Tuning a minibinder against an archaeal ribonuclease P protein

The target is ribonuclease P protein component 1, from Archaea.

Target sequence: MSMNREVLVGSDAKVIGSSNPSDVGIKGTIVDETAHMLDIEDENGTIRRIIKKNVILEIDGVHVDGMTILGRSENRIKNRIKLKRR

Starting binder, 81 residues: HETPAEFYARLAERLQYRDGGHAFWAEFRETPDGLIFEVWVRRADGTTELISRMFAPEPIPAAHGEELFEAAVLDYLEEQQ

Folding the sequences together gives this model.
């Protein structure tokens, strides 16, 4: 059950809660990510853009609070392995 | 009595932000299938760039449009650091 959530693009996701009601029920594959947003492509090929801080997601069967995945996955990975200061 | 076009024009007037030589603004385009929402930047050197585009099959409430605009601006500014 323990899973690494450092890379999100390619994962299946469903919005199960949102402060914006129109987001609830969006389901598909995460196809792009920014620091603050995710793009989910649904079964019809429509790309829906959501704001991470507003949502609770189900990603590969695990509930994820969007506030915990702020930032791009590359930066989240770098922060775990300590970045050299420049 | 306000049409959707008038509503989005008025919302777009509010979705503007200037910071350090950058000017950000939002544009809305209605289509038969829904609404296209874009965020743009003009840089100090006069160049412009589309920094976010999304399609909404349902109308966008003003509060959500504000959140989408803010997220796009923050994404852009954080990438410029």
């Amino acid at each position: 059950m323990s899973m690494n959530r450092e890379v999100l693009v390619g994962s299946d996701a469903k919005v199960i809660g949102s402060s914006n009601p129109s987001d609830v029920g969006i389901k598909g594959t995460i196809v792009d990510e920014t620091a603050h947003m995710l793009d989910i492509e649904d079964e019809n090929g429509t790309i829906r853009r959501i704001i991470k801080k507003n949502v609770i997601l189900e990603i590969d069967g695990v509930h994820v609070d969007g506030m915990t995945i702020l930032g791009r996955s590359e930066n989240r990975i770098k922060n775990r392995i300590k970045l050299k200061r420049r | 009595h306000e049409t959707p076009a008038e509503f989005y024009a008025r919302l777009a007037e509010r979705l503007q932000y200037r910071d350090g030589g950058h000017a950000f603004w939002a544009e809305f385009r209605e289509t038969p299938d829904g609404l296209i929402f874009e965020v743009w930047v003009r840089r100090a050197d006069g160049t412009t760039e589309l920094i976010s585009r999304m399609f909404a099959p349902e109308p966008i409430p003003a509060a959500h449009g504000e959140e989408l605009f803010e997220a796009a601006v923050l994404d852009y500014l954080e990438e410029q650091q």

All structures and binding effects described here are computed predictions rather than measurements.

The first variant swaps L68F and L77E into the binder, and is predicted to outperform the starting design. In the binder's second helix, L68 rests only on target I51, whereas the phenylalanine also reaches target M37 and R49. A broad ring plausibly covers this patch better, though it shares credit with position 77, which stays clear of the target. Both swaps enter the parent sequence, the best design so far.

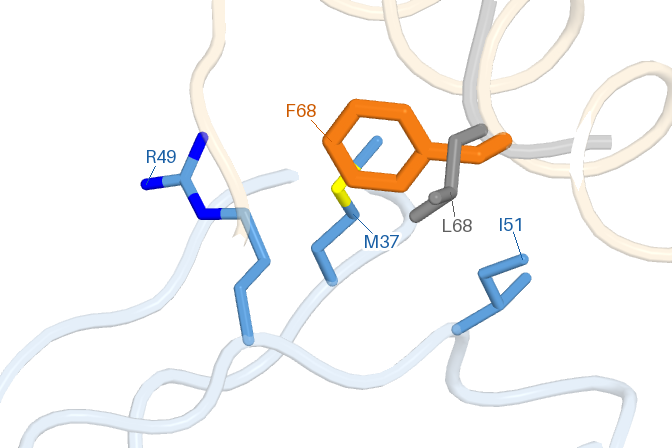
L68F beside target M37, R49 and I51, with the old side chain gray, the new one orange and target residues blue. Here and below, any dashes link polar atoms that lie close in one sampled model; the discussion ignores those that don't recur across predictions.

F55Y with F68L reduces predicted affinity. Leucine again misses target M37 and R49. In the binder's fourth strand, F55 lies against target T46 and makes a backbone hydrogen bond to target R48, while tyrosine only grazes target I47. Either loss could matter, and the parent stands.

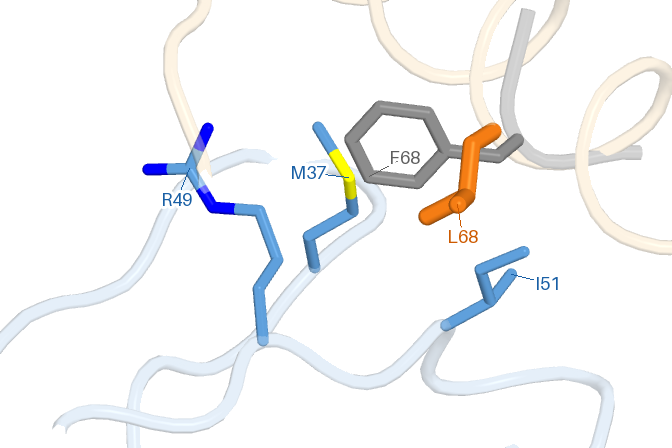
F68L beside target M37, R49 and I51.

Swapped into the parent, I51Y and E70M impair modelled binding. Binder I51, in the fourth strand, brushes target R49, and binder E70, in the second helix, brushes target K53. Neither replacement keeps steady contact, and binder F55 loses its backbone bond. Removing a negative charge near a lysine may contribute.

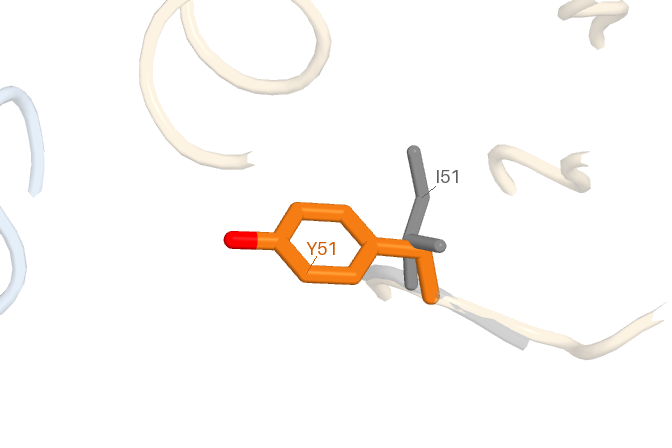
I51Y, with no target residue close enough to draw.

For T31E and F37M, the computed outcome is a gain. These positions, in the binder's second and third strands, have no steady contact with the target before or after, so contacts do not explain the result. Both swaps are carried forward.

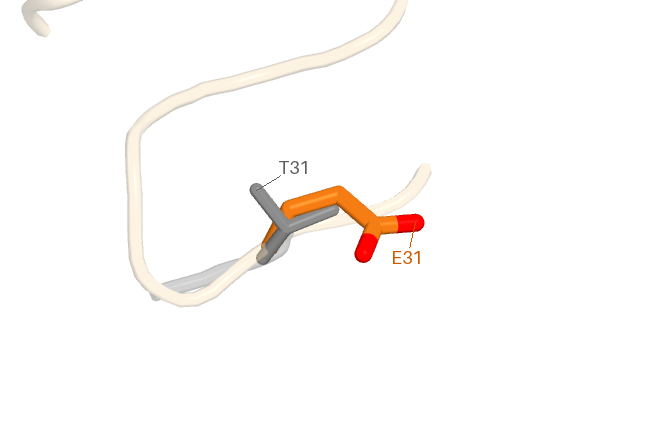
T31E, with the old binder laid onto the new pose and no target residue near enough to draw.

The Y17H and S52R variant is expected to bind far worse. Binder S52, in the fourth strand, hydrogen bonds to target R49. Arginine there reaches target M37 but sets its positive charge beside R49, and repulsion probably outweighs the new bonds formed elsewhere. Binder position 17 stays off the interface.

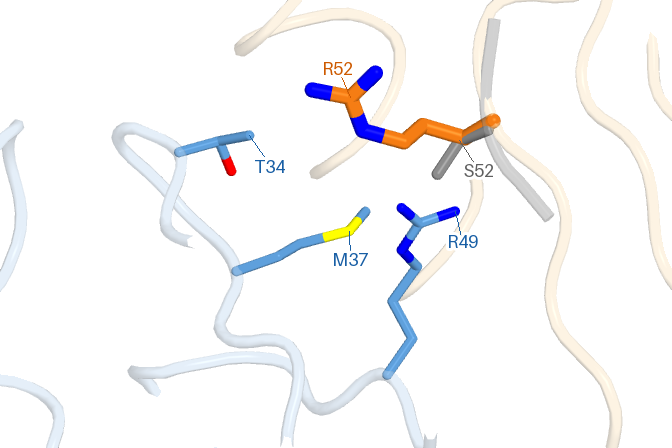
S52R beside target T34, M37 and R49.

With I60K and E78V, the binder falls far short of the parent in prediction. Lysine in the binder's loop only skims target N20, S22 and D23. Valine in the second helix settles against target A35, which glutamate merely brushed. However, binder F68 loses target R49 and I51, and binder F55 its backbone bond, suggesting that the central contacts are disturbed.

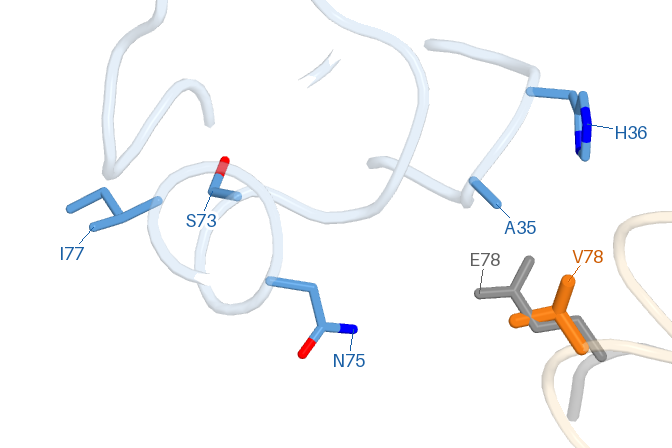
E78V beside target A35, H36, S73, N75 and I77.

Together, H22L, L35V and A56N enhance predicted affinity. Binder A56, in the fourth strand, has no steady partner, but asparagine hydrogen bonds to target N20 and S22, and neighbouring binder P57 now leans on that serine. An amide can both donate and accept hydrogen bonds, which suits this polar patch. A56N is the likeliest contributor, since the other two stay off the interface, but it is not tested alone. All three join the parent sequence.

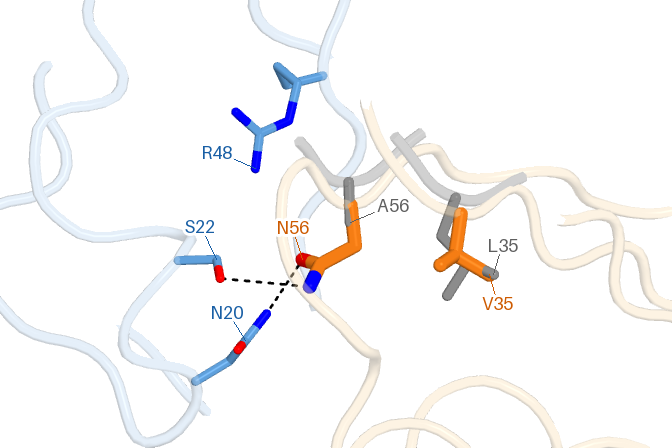
A56N and L35V, with target N20, S22 and R48.

Introducing L74S and D75Q severely impairs modelled binding, and the binder can no longer be placed reliably. In the parent's second helix, L74 lies against target H36, while D75 hydrogen bonds to target T34 and H36 and to the backbone of A35 and H36. Serine offers less nonpolar surface, and glutamine is longer than aspartate and uncharged, so both may undermine the hold on this loop.

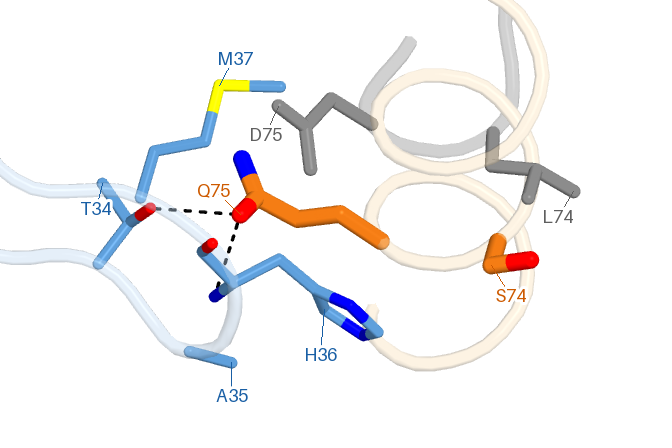
D75Q and L74S beside target T34, A35, H36 and M37.

The computed outcome for P57M and F68E is a large loss. Glutamate keeps target I51 but gives up M37 and R49; even with that arginine nearby, a charge seems a poor substitute for the ring. Methionine in the binder's loop gains a backbone bond to target S22 but leaves R48, and binder F55, N56 and H64 all lose hydrogen bonds.

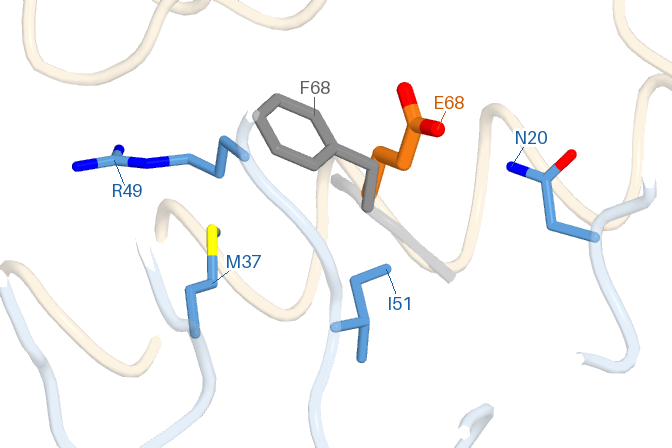
F68E beside target N20, M37, R49 and I51.

The S52T and F68W variant is predicted to bind much worse. Threonine preserves the hydrogen bond to target R49, so suspicion falls mainly on tryptophan. It touches only target I51, while binder H64 loses that residue and binder F55 loses its backbone bond. The site appears to need phenylalanine's shape, beyond aromatic character alone.

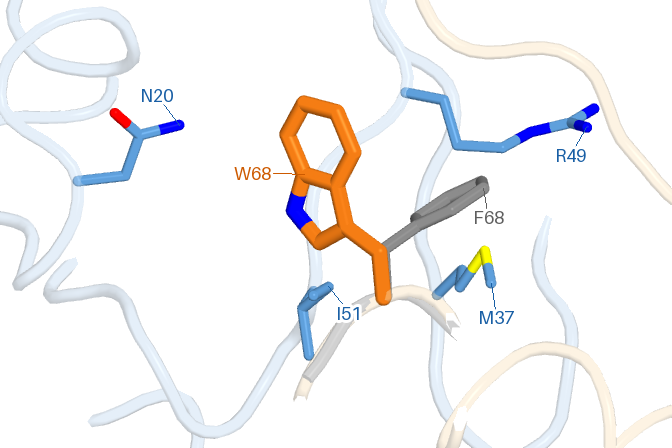
F68W beside target N20, M37, R49 and I51.

Carrying H64M and E67Q in its second helix, the binder underperforms the parent in the model. Methionine still touches target N20, but lacks histidine's hydrogen bond to it and contact with target I51. Glutamine keeps the hydrogen bond to target N54 but cannot form glutamate's salt bridge with target K53. Binder N56 also lets go of N20. Lost polar pairing probably accounts for the decline.

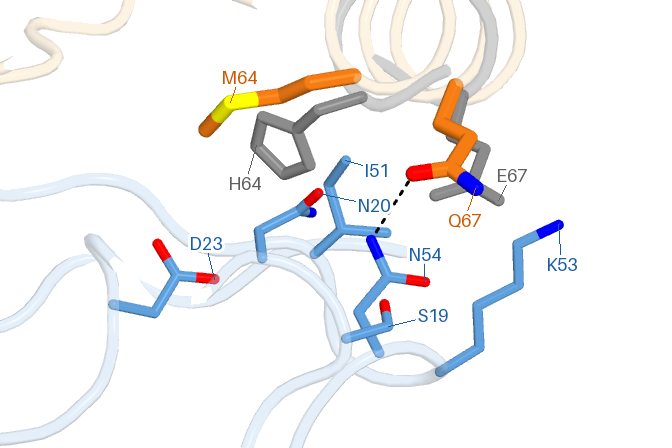
E67Q and H64M beside target S19, N20, D23, I51, K53 and N54.

D75M with E78M sharply reduces expected affinity and leaves the binding position uncertain. Binder E78 only brushes target A35 and H36, so the likelier cause is position 75, where methionine cannot reproduce aspartate's hydrogen bonds.

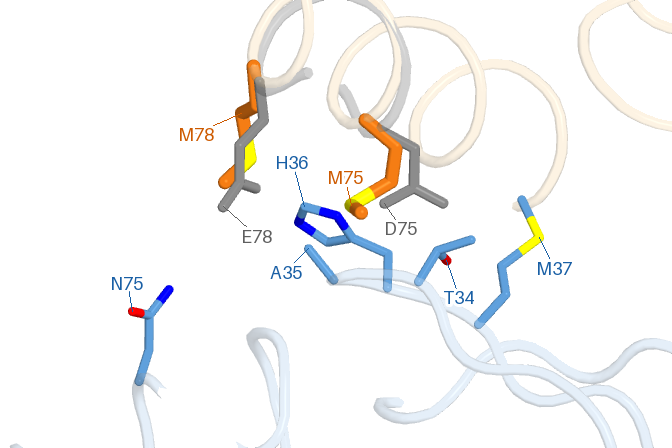
D75M and E78M, laid onto the earlier design's pose, beside target T34, A35, H36, M37 and N75.

Placed in the parent, E67Q, D75K and E78V badly weaken predicted binding, with no dependable arrangement of the complex. All three remove acidic side chains, including the partner of target K53. Lysine at binder position 75 also puts a long, positive hydrogen bond donor where the target loop seems to need a compact acceptor.

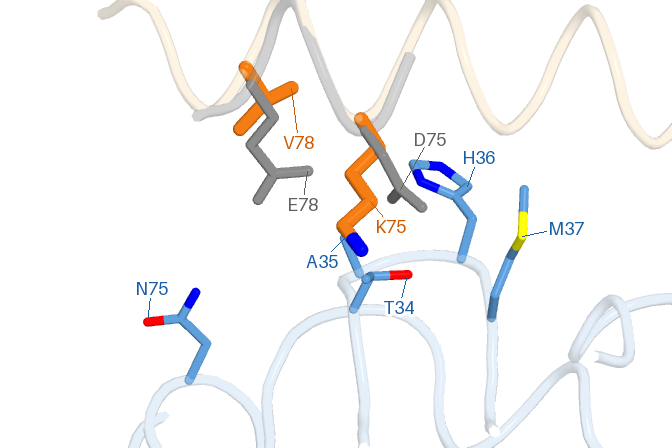
D75K and E78V, laid onto the earlier design's pose, beside target T34, A35, H36, M37 and N75.

For H64T, A72W and D75L, the modelled result is a heavy loss, and the docking is unresolved. Leucine is close to aspartate in size, but its side chain cannot hydrogen bond. Threonine may be too short to reach target N20, and tryptophan may crowd target M37, which binder A72 just grazes. Their effects cannot be separated.

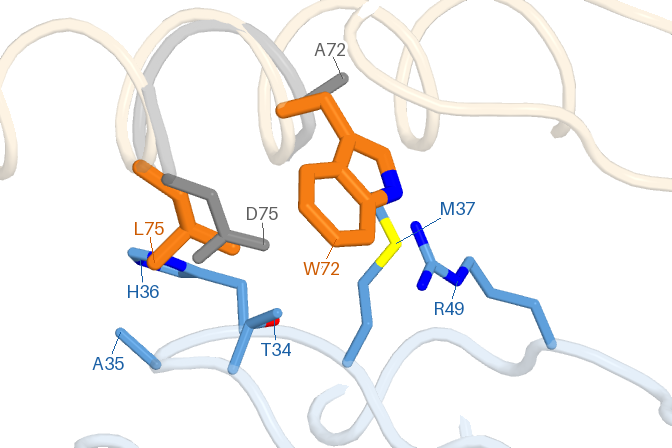
D75L and A72W, laid onto the earlier design's pose, beside target T34, A35, H36, M37 and R49.

The Y17F, R29D and F68L variant is expected to bind far worse, and has no trustworthy placement. Leucine again removes the ring that spans target M37, R49 and I51. Earlier designs with L68 still docked, so the swaps in the binder's first and second strands may add harm, although neither position contacts the target in the parent.

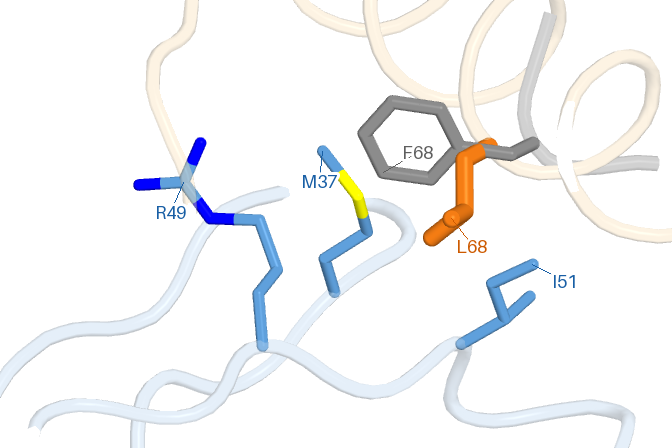
F68L beside target M37, R49 and I51.

With P57V and E79D, the binder is predicted to trail the parent. Proline sits snugly against target S22 and R48, whereas valine only skims them, and binder F55 loses its backbone bond. Proline's rigidity may hold this loop in shape. Either acid at binder position 79 makes only glancing contact with target R72.

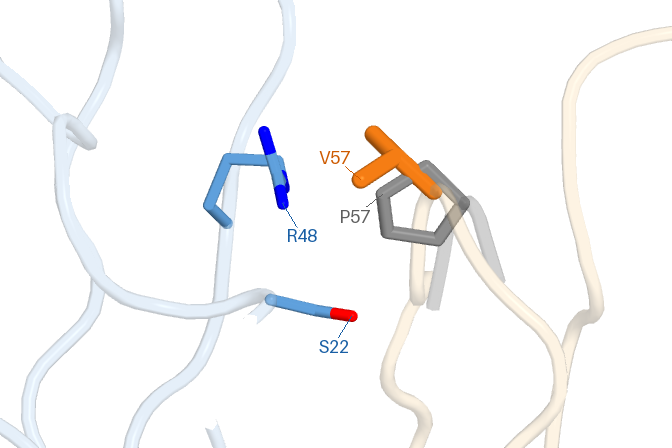
P57V beside target S22 and R48.

Combining F68A, D75N and E79D greatly lowers computed affinity, and no credible complex emerges. Alanine removes the ring facing target M37, R49 and I51. Asparagine keeps aspartate's shape but loses its charge and trades an acceptor for a donor. That could matter, though the missing ring prevents a clean comparison.

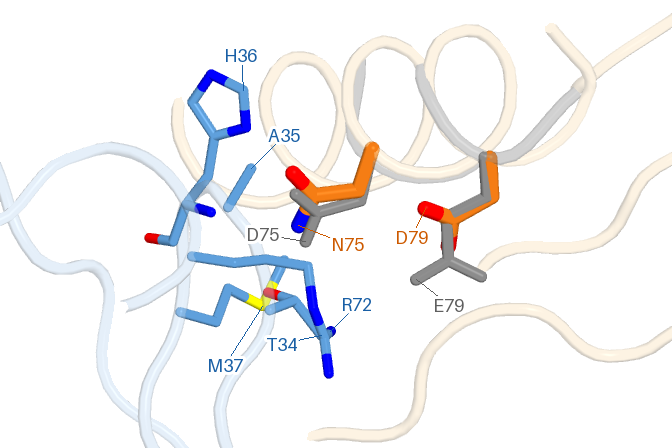
D75N and E79D, laid onto the earlier design's pose, beside target T34, A35, H36, M37 and R72.

Swapping in S52N, A71H and E78V strongly impairs predicted binding and leaves the binder's position in doubt. Binder A71, in the second helix, fits against target M37, where histidine may be too bulky. Asparagine may disturb serine's bond to target R49, and E78V has appeared only in losing variants, so no single cause stands out.

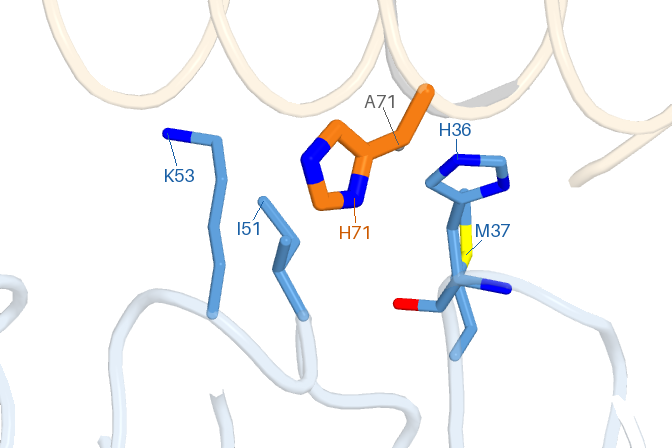
A71H, laid onto the earlier design's pose, beside target H36, M37, I51 and K53.

The best design is therefore the seventh variant, carrying H22L, T31E, L35V, F37M, A56N, L68F and L77E. It is predicted to bind far better than the starting design, with a confidently modelled interface.

Final binder: HETPAEFYARLAERLQYRDGGLAFWAEFREEPDGVIMEVWVRRADGTTELISRMFNPEPIPAAHGEEFFEAAVLDYEEEQQ

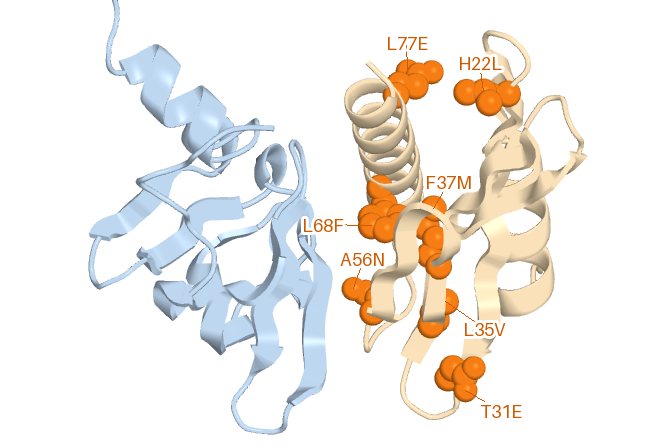
The final complex, with the target pale blue, the binder pale orange and side chains that differ from the start as orange spheres.

The predictions favor a binder whose second helix presents phenylalanine at 68 to target M37, R49 and I51, and aspartate at 75 to the target's T34 to H36 loop. Around these, they favor a small A71 against target M37, a nonpolar L74 against target H36, histidine at 64 for target N20 and I51, and a negative E67 for target K53 and N54.

Along the binder's fourth strand and the following loop, they favor a small hydroxyl at 52 for target R49, the backbone bond from F55 to target R48, an amide at 56 for target N20 and S22, and proline at 57 against target S22 and R48.

They disfavor replacing binder D75, putting a smaller, larger or charged side chain at 68, setting positive charge beside target R49, and adding bulk at 71 or 72. Because every variant combines swaps, these preferences are inferences, best supported at 68 and 75, where several different replacements point the same way.